A phenylalanine near the start of a helix is the most distinctive residue of this site on the target, a DUF4325 domain-containing protein from Bradyrhizobium. The binder is a 92-residue minibinder. All structures and binding effects described here are computed and would need confirming by experiment.

Target sequence: MTTVIDIGRDFSRTPGGRLISDGPFSGQLFRDRTLAPALKDAVARGEKVTVVLDGPRGYLSSFLEEAFGGLVRFRVFDQKQLSGALEIVARDPFYEPYKRLALRYISEAKPSAIAAG

Starting binder: NEEEEEEEEEKDIKDNVEILLEGLDNKFSKKTKNIKKIIEYFKLLMEEHGERFYKLLQKAFKKNPKKKKYFKELKDLYRKYYGKDLDFFLKQ

Computed backbone of the complex, before any changes:
């Protein structure tokens, strides 16, 4: 069974900025509360998490980098684990650029010296 | 440090500009019918980054003359949905 996270339905139609300290519905909040826990459970079961980008008015690049690049930067998962467990979906062409950017942030991210808490 | 934070913020804004330009590309290629979402995203970027975003967007248009029609389209959409001229934001 595949877990589906529909950001517009399950998180926010107006995703915010990078960090919780920047305001509501941040990329940090989405990663820590929703995305990382779901991926951890899915990896443990050999299953996938599908993230649907459609719905919201759009995404700040900082949201996408923190939510997706942050998985790698804070050593929550490496790129190989994510390629097997995470699928990012953009059904409407309006959302395709956000999918490409999120995937780019994953591929470019470098693990930091400080792990995510 | 402040210099690294400013460089990262500028990179974030440039990535947002690229997303907006891709949205306009999709509109002109008829790949998307979400015209209102494009201008709503522009408004979101103006709210978040203000004049820094707008100046970087203008710089991107100047570097690519064939994107001149994108700027006109953006101005037309903004007037249609919000009743204001984008040039108004540059008079500070």
């Amino acid at each position: 069974m595949t877990t589906v996270i529909d950001i517009g339905r399950d998180f926010s139609r107006t995703p915010g900025g990078r960090l919780i300290s920047d305001g509501p519905f941040s990329g940090q909040l989405f990663r820590d509360r929703t995305l990382a826990p779901a991926l951890k459970d899915a990896v443990a079961r050999g299953e996938k998490v599908t993230v649907v980008l459609d719905g919201p008015r759009g995404y700040l690049s900082s949201f996408l980098e923190e939510a997706f690049g942050g998985l790698v930067r804070f050593r929550v998962f490496d790129q190989k684990q994510l390629s097997g467990a995470l699928e990012i979906v953009a059904r409407d062409p309006f959302y395709e650029p956000y999918k490409r950017l999120a995937l780019r942030y994953i591929s470019e991210a470098k693990p930091s010296a400080i792990a995510a808490g | 440090n402040e210099e690294e934070e400013e460089e990262e913020e500028e990179k974030d804004i440039k990535d947002n500009v690229e997303i907006l330009l891709e949205g306009l590309d999709n509109k002109f290629s008829k790949k998307t019918k979400n015209i209102k979402k494009i201008i709503e995203y522009f408004k979101l970027l103006m709210e978040e980054h203000g004049e820094r975003f707008y100046k970087l967007l203008q710089k991107a248009f100047k570097k690519n003359p064939k994107k001149k029609k994108y700027f006109k389209e953006l101005k037309d959409l903004y007037r249609k949905y919000y009743g204001k001229d984008l040039d108004f934001f540059l008079k500070q």

Binder helix 1 runs past target S61 and the helix carrying F94, P97, Y98, L101 and R104. Binder helix 2 faces target F94 and the loop around L60. Replaced residues always belong to the binder, and the residues they contact belong to the target.

## Mutant 1

The replacements are D15→N, K37→M and E40→Q. D15 forms a salt bridge with target R104, K37 hydrogen-bonds to Y95, and E40 grazes R57. The resulting complex is predicted to be far looser than the starting one. N15 keeps only a neutral hydrogen bond to R104, and M37 packs against Y95 without bonding to it. Either weakened polar contact could contribute.

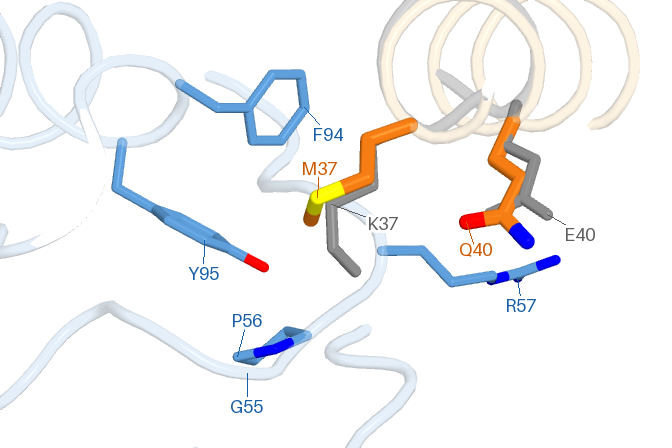
K37→M and E40→Q near target R57, F94 and Y95, with old side chains gray, new ones orange and target residues blue. These views use one predicted model apiece and draw its polar contacts as dashes; a bond that most other predictions lack is treated as absent in the text.

## Mutant 2

The starting design receives N26→L, K30→G, Y41→F and L44→Q. N26 and Y41 hydrogen-bond to the target backbone at P93 and Y59, L44 rests on L60, and K30 has no lasting contact. This mutant is predicted to bind more strongly and becomes the best design so far. L26 packs on P93, F41 on L60 and Y98, and Q44 on L60. Nonpolar packing may suit these surfaces better than the lost hydrogen bonds, although no single replacement can be credited.

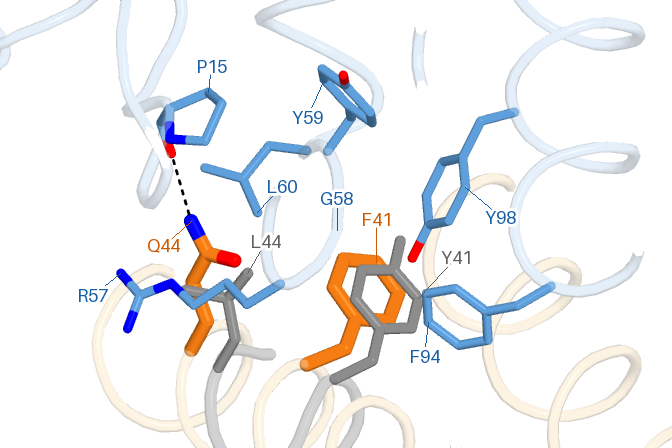
Y41→F and L44→Q beside target Y59, L60 and Y98.

## Mutant 3

D12→R, E22→Y and K37→I alter salt bridges from D12 to target R18 and from E22 to R100, along with K37's packing on R57 and F94. With these replacements, the complex is expected to be much less stable. Both bridges disappear, as do the binder's hydrogen bonds to target D92. R12 reaches Y105 but puts a positive charge beside R18, a plausible source of repulsion.

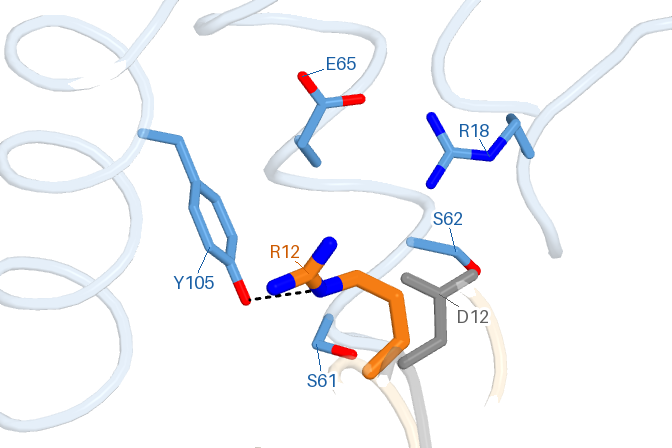
D12→R near target R18, S61 and Y105.

## Mutant 4

This mutant combines N16→M, E22→H and N34→V. N16 hydrogen-bonds to both the backbone and side chain of target S61, E22 pairs with R100, and N34 bonds to D92. Predicted affinity falls sharply. All these polar links vanish, and binder D12 also loses R18. New packing of M16 on L60 and a bond from H22 to the P93 backbone apparently cannot compensate.

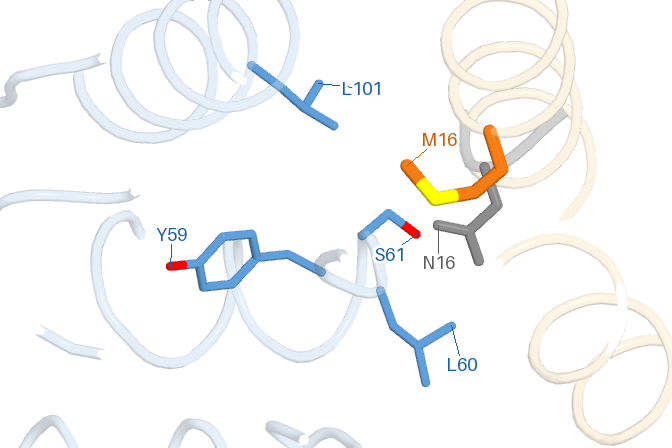
N16→M beside target L60 and S61.

## Mutant 5

Next come I19→V, G23→H and L45→V. I19 sits against target P97, Y98 and L101, G23 makes no stable contact, and L45 only brushes L60. The set improves predicted binding, giving a new best design so far. Both valines retain their predecessors' contacts, while H23 packs on F94 and Y98 and hydrogen-bonds to the F94 backbone. Filling the space left by glycine is the likeliest benefit, though it is not tested alone.

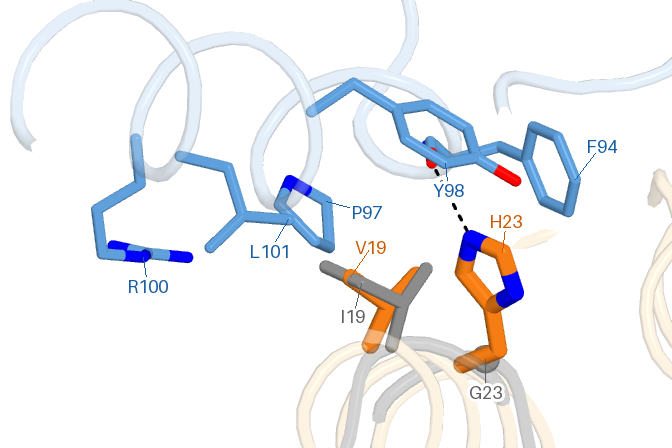
I19→V and G23→H against target F94, P97, Y98 and L101.

## Mutant 6

Here the replacements are K11→Y, E22→R and Q44→N. K11 skims target Y105 and E108, E22 pairs with R100, and Q44 now bonds to the P15 backbone. The complex is predicted to be far looser than with the best design so far, and the binder cannot be placed reliably. Repulsion between R22 and target R100 is one possible cause.

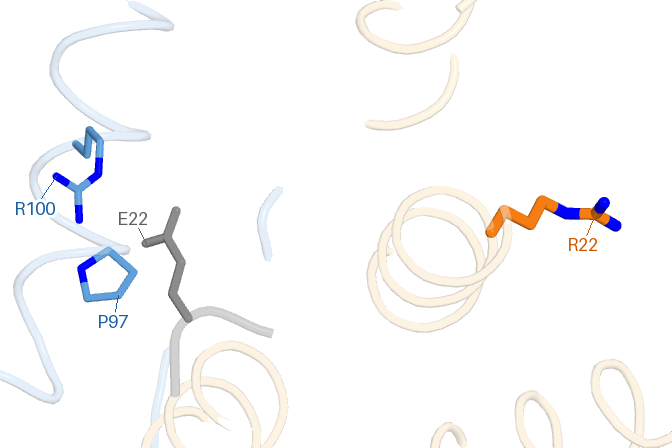
E22→R near target P97 and R100, with the mutant laid onto the earlier design's pose.

## Mutant 7

E18→Y, N34→I, K37→W and I38→M are introduced together. E18 pairs with target R104, N34 bonds to D92, K37 bonds to G55 and Y95, and I38 packs on F94. The mutant is expected to bind less strongly. W37 spreads over the G55–R57 loop and Y18 reaches R100 and L101, but the original polar links are gone and M38 hardly meets F94. Added bulk seems a poor substitute for those contacts.

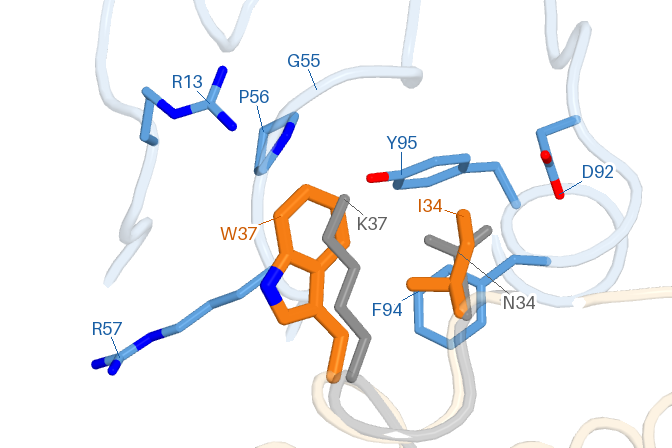
K37→W and N34→I near target R57, D92, F94 and Y95.

## Mutant 8

This set is K11→R, E22→R, L26→H and E48→I. K11 lies at the interface edge, E22 pairs with target R100, L26 covers P93, and E48 touches L60. The computed complex is much less stable, with no dependable binding arrangement. The recurrence of R22 strengthens the suspicion of repulsion from R100 without proving it.

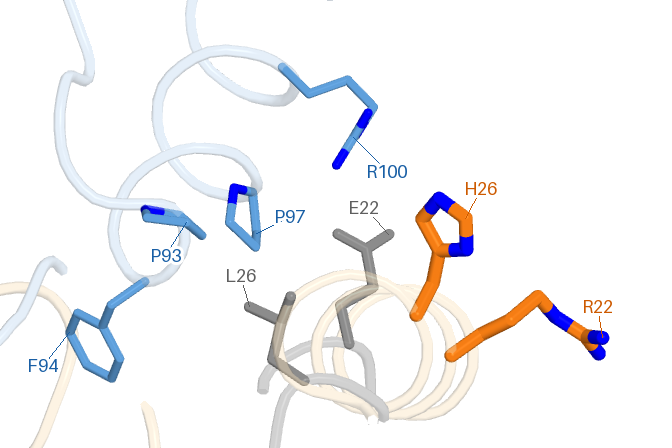
E22→R and L26→H near target P93 and R100, with the mutant laid onto the earlier design's pose.

## Mutant 9

D15→E, T32→I, Q44→E and E48→K affect D15's contacts with target L101, R104 and Y105, T32's slight contact with D92 and F94, and the packing of Q44 and E48 on L60. Predicted affinity goes down. E44 gains a salt bridge with R57 and I32 packs on P93 and F94, but binder N34 loses its contacts. E15 holds only Y105, suggesting that side-chain length matters here as well as charge.

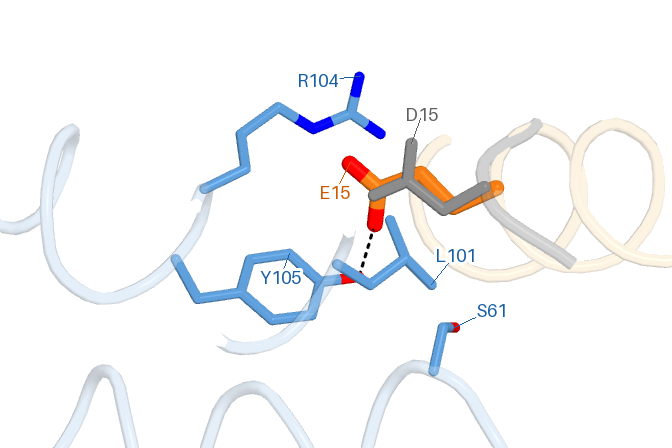
D15→E near target L101, R104 and Y105.

## Mutant 10

The replacements are N16→D, V19→I, I38→R and E48→T. N16 bonds to target S61, V19 nestles against P97, Y98 and L101, I38 meets F94, and E48 meets L60. Together they greatly worsen predicted binding. Most contacts survive, so they explain little, although partly burying the new charges of D16 and R38 may be costly.

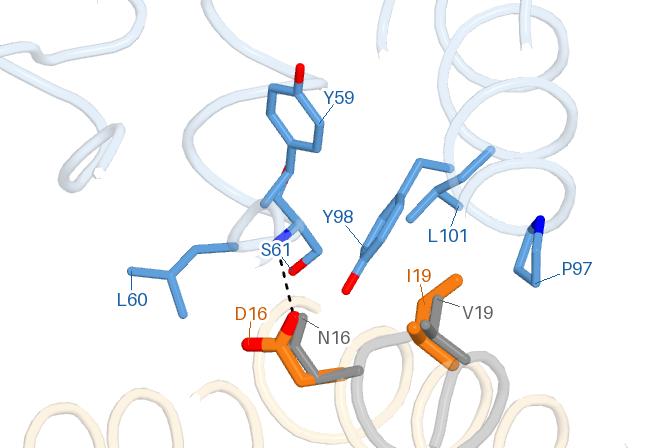
V19→I and N16→D near target S61, Y98 and L101.

## Mutant 11

D15→E and E18→Q change both binder partners of target R104, while T32→S and V45→F change marginal contacts with D92, F94 and L60. The complex is likely far looser, and the prediction settles on no clear position for the binder. Disturbing both salt bridges could be responsible, as could crowding by F45.

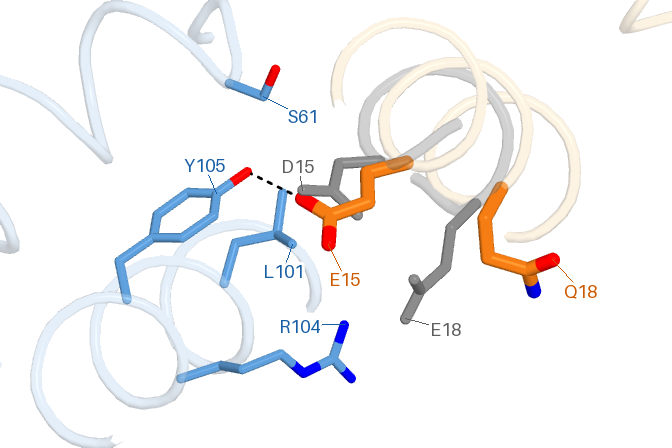
D15→E and E18→Q near target R104 and Y105.

## Mutant 12

E22→L, I35→V and F42→M replace the residue that pairs with target R100 and two that have no persistent target contact. The mutant is predicted to bind about as strongly as the best design so far, which is retained. L22 packs on P97 and R100. The salt bridge thus appears dispensable, and its loss alone is unlikely to explain the earlier mutants at this position.

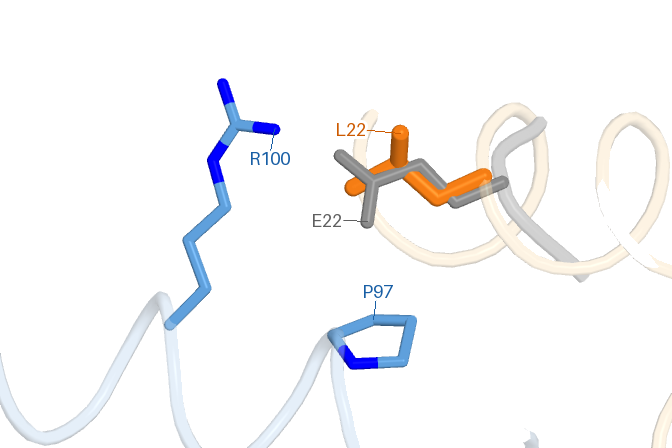
E22→L against target P97 and R100.

## Mutant 13

This mutant carries K11→N, V19→F, N34→M and F41→V. K11 is peripheral, V19 and F41 both touch target Y98, and N34 bonds to D92. The complex is expected to be much less stable and has no trustworthy modelled arrangement. F19 may be too large for its space, and V41 too small to reach Y98.

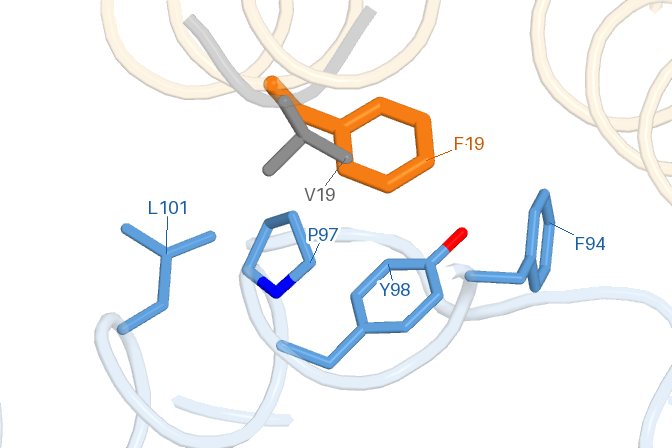
V19→F near target P97, Y98 and L101.

## Mutant 14

K37→L, Q44→M, E47→N and E48→K all lie on binder helix 2. K37 bonds to target G55 and Y95, Q44 bonds to P15, E48 touches L60, and E47 makes no regular contact. Predicted affinity is essentially unchanged, and the replacements are not kept. L37 still packs on R57 and F94, and M44 lies along R57 to L60. The lost hydrogen bonds are either minor or offset by this packing.

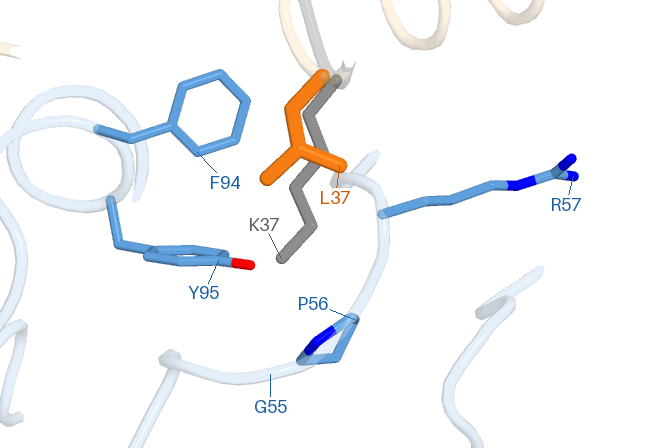
K37→L near target R57, F94 and Y95.

## Mutant 15

The replacements D15→S, F41→I and Q44→L involve contacts with target R104, Y98 and P15, respectively. They worsen predicted binding. S15 keeps L101 and Y105 but loses R104, I41 shifts to G58 and Y59, and L44 moves to R57. Binder N34 also loses D92, so the cost is probably shared.

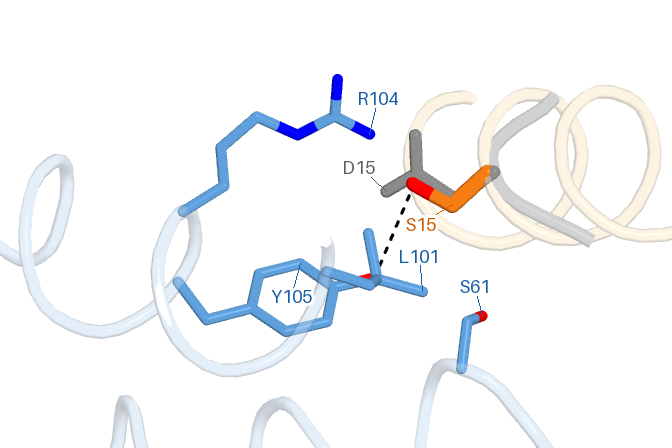
D15→S near target L101, R104 and Y105.

## Mutant 16

D15→L, V19→A, I38→L and F41→L alter the salt bridge to target R104 and the packing on P97, Y98, L101 and F94. The predicted complex is far looser, with the binder's placement uncertain. Losing the charge while reshaping the nonpolar core may remove too much support.

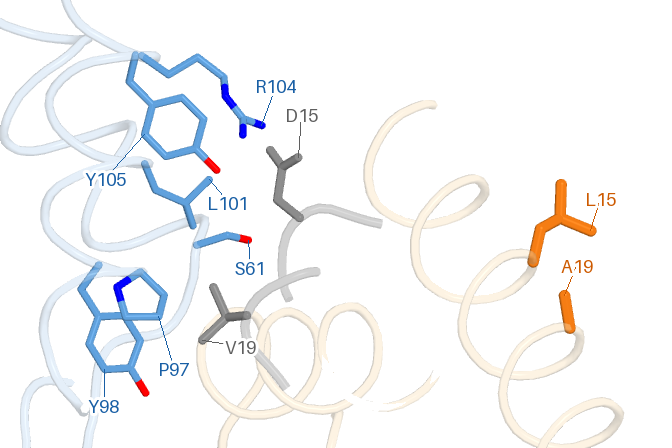
D15→L and V19→A near target Y98, L101 and R104, with the mutant laid onto the earlier design's pose.

## What the predictions favor

The best design overall is mutant 5, which carries I19→V, G23→H, N26→L, K30→G, Y41→F, L44→Q and L45→V. It is predicted to bind more strongly than the starting design, with a confidently modelled interface.

Final binder: NEEEEEEEEEKDIKDNVEVLLEHLDLKFSGKTKNIKKIIEFFKQVMEEHGERFYKLLQKAFKKNPKKKKYFKELKDLYRKYYGKDLDFFLKQ

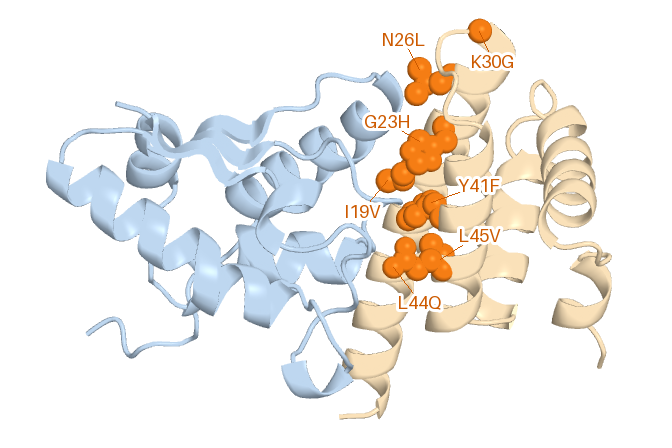
The final complex, with the target pale blue, the binder pale orange and side chains that differ from the start as orange spheres.

Because every mutant combines replacements, individual preferences are inferences. The predictions favor close packing over target P93, F94, P97, Y98 and L101, supplied by a small branched residue at binder position 19, histidine at 23, leucine at 26, isoleucine at 38 and phenylalanine at 41.

Around this core, they favor acidic D12 facing target R18, and D15 and E18 facing R104. Neutral amides suit positions 16 and 34, which hydrogen-bond to target S61 and D92. Positions 22, 37, 44 and 48 are more tolerant, accepting leucine, leucine, methionine and lysine, respectively, in the combinations tested.

The features to avoid are positive charge opposite target R18 or R100, a large ring at binder position 19, a smaller side chain at 41, and any replacement of D15, even by glutamate.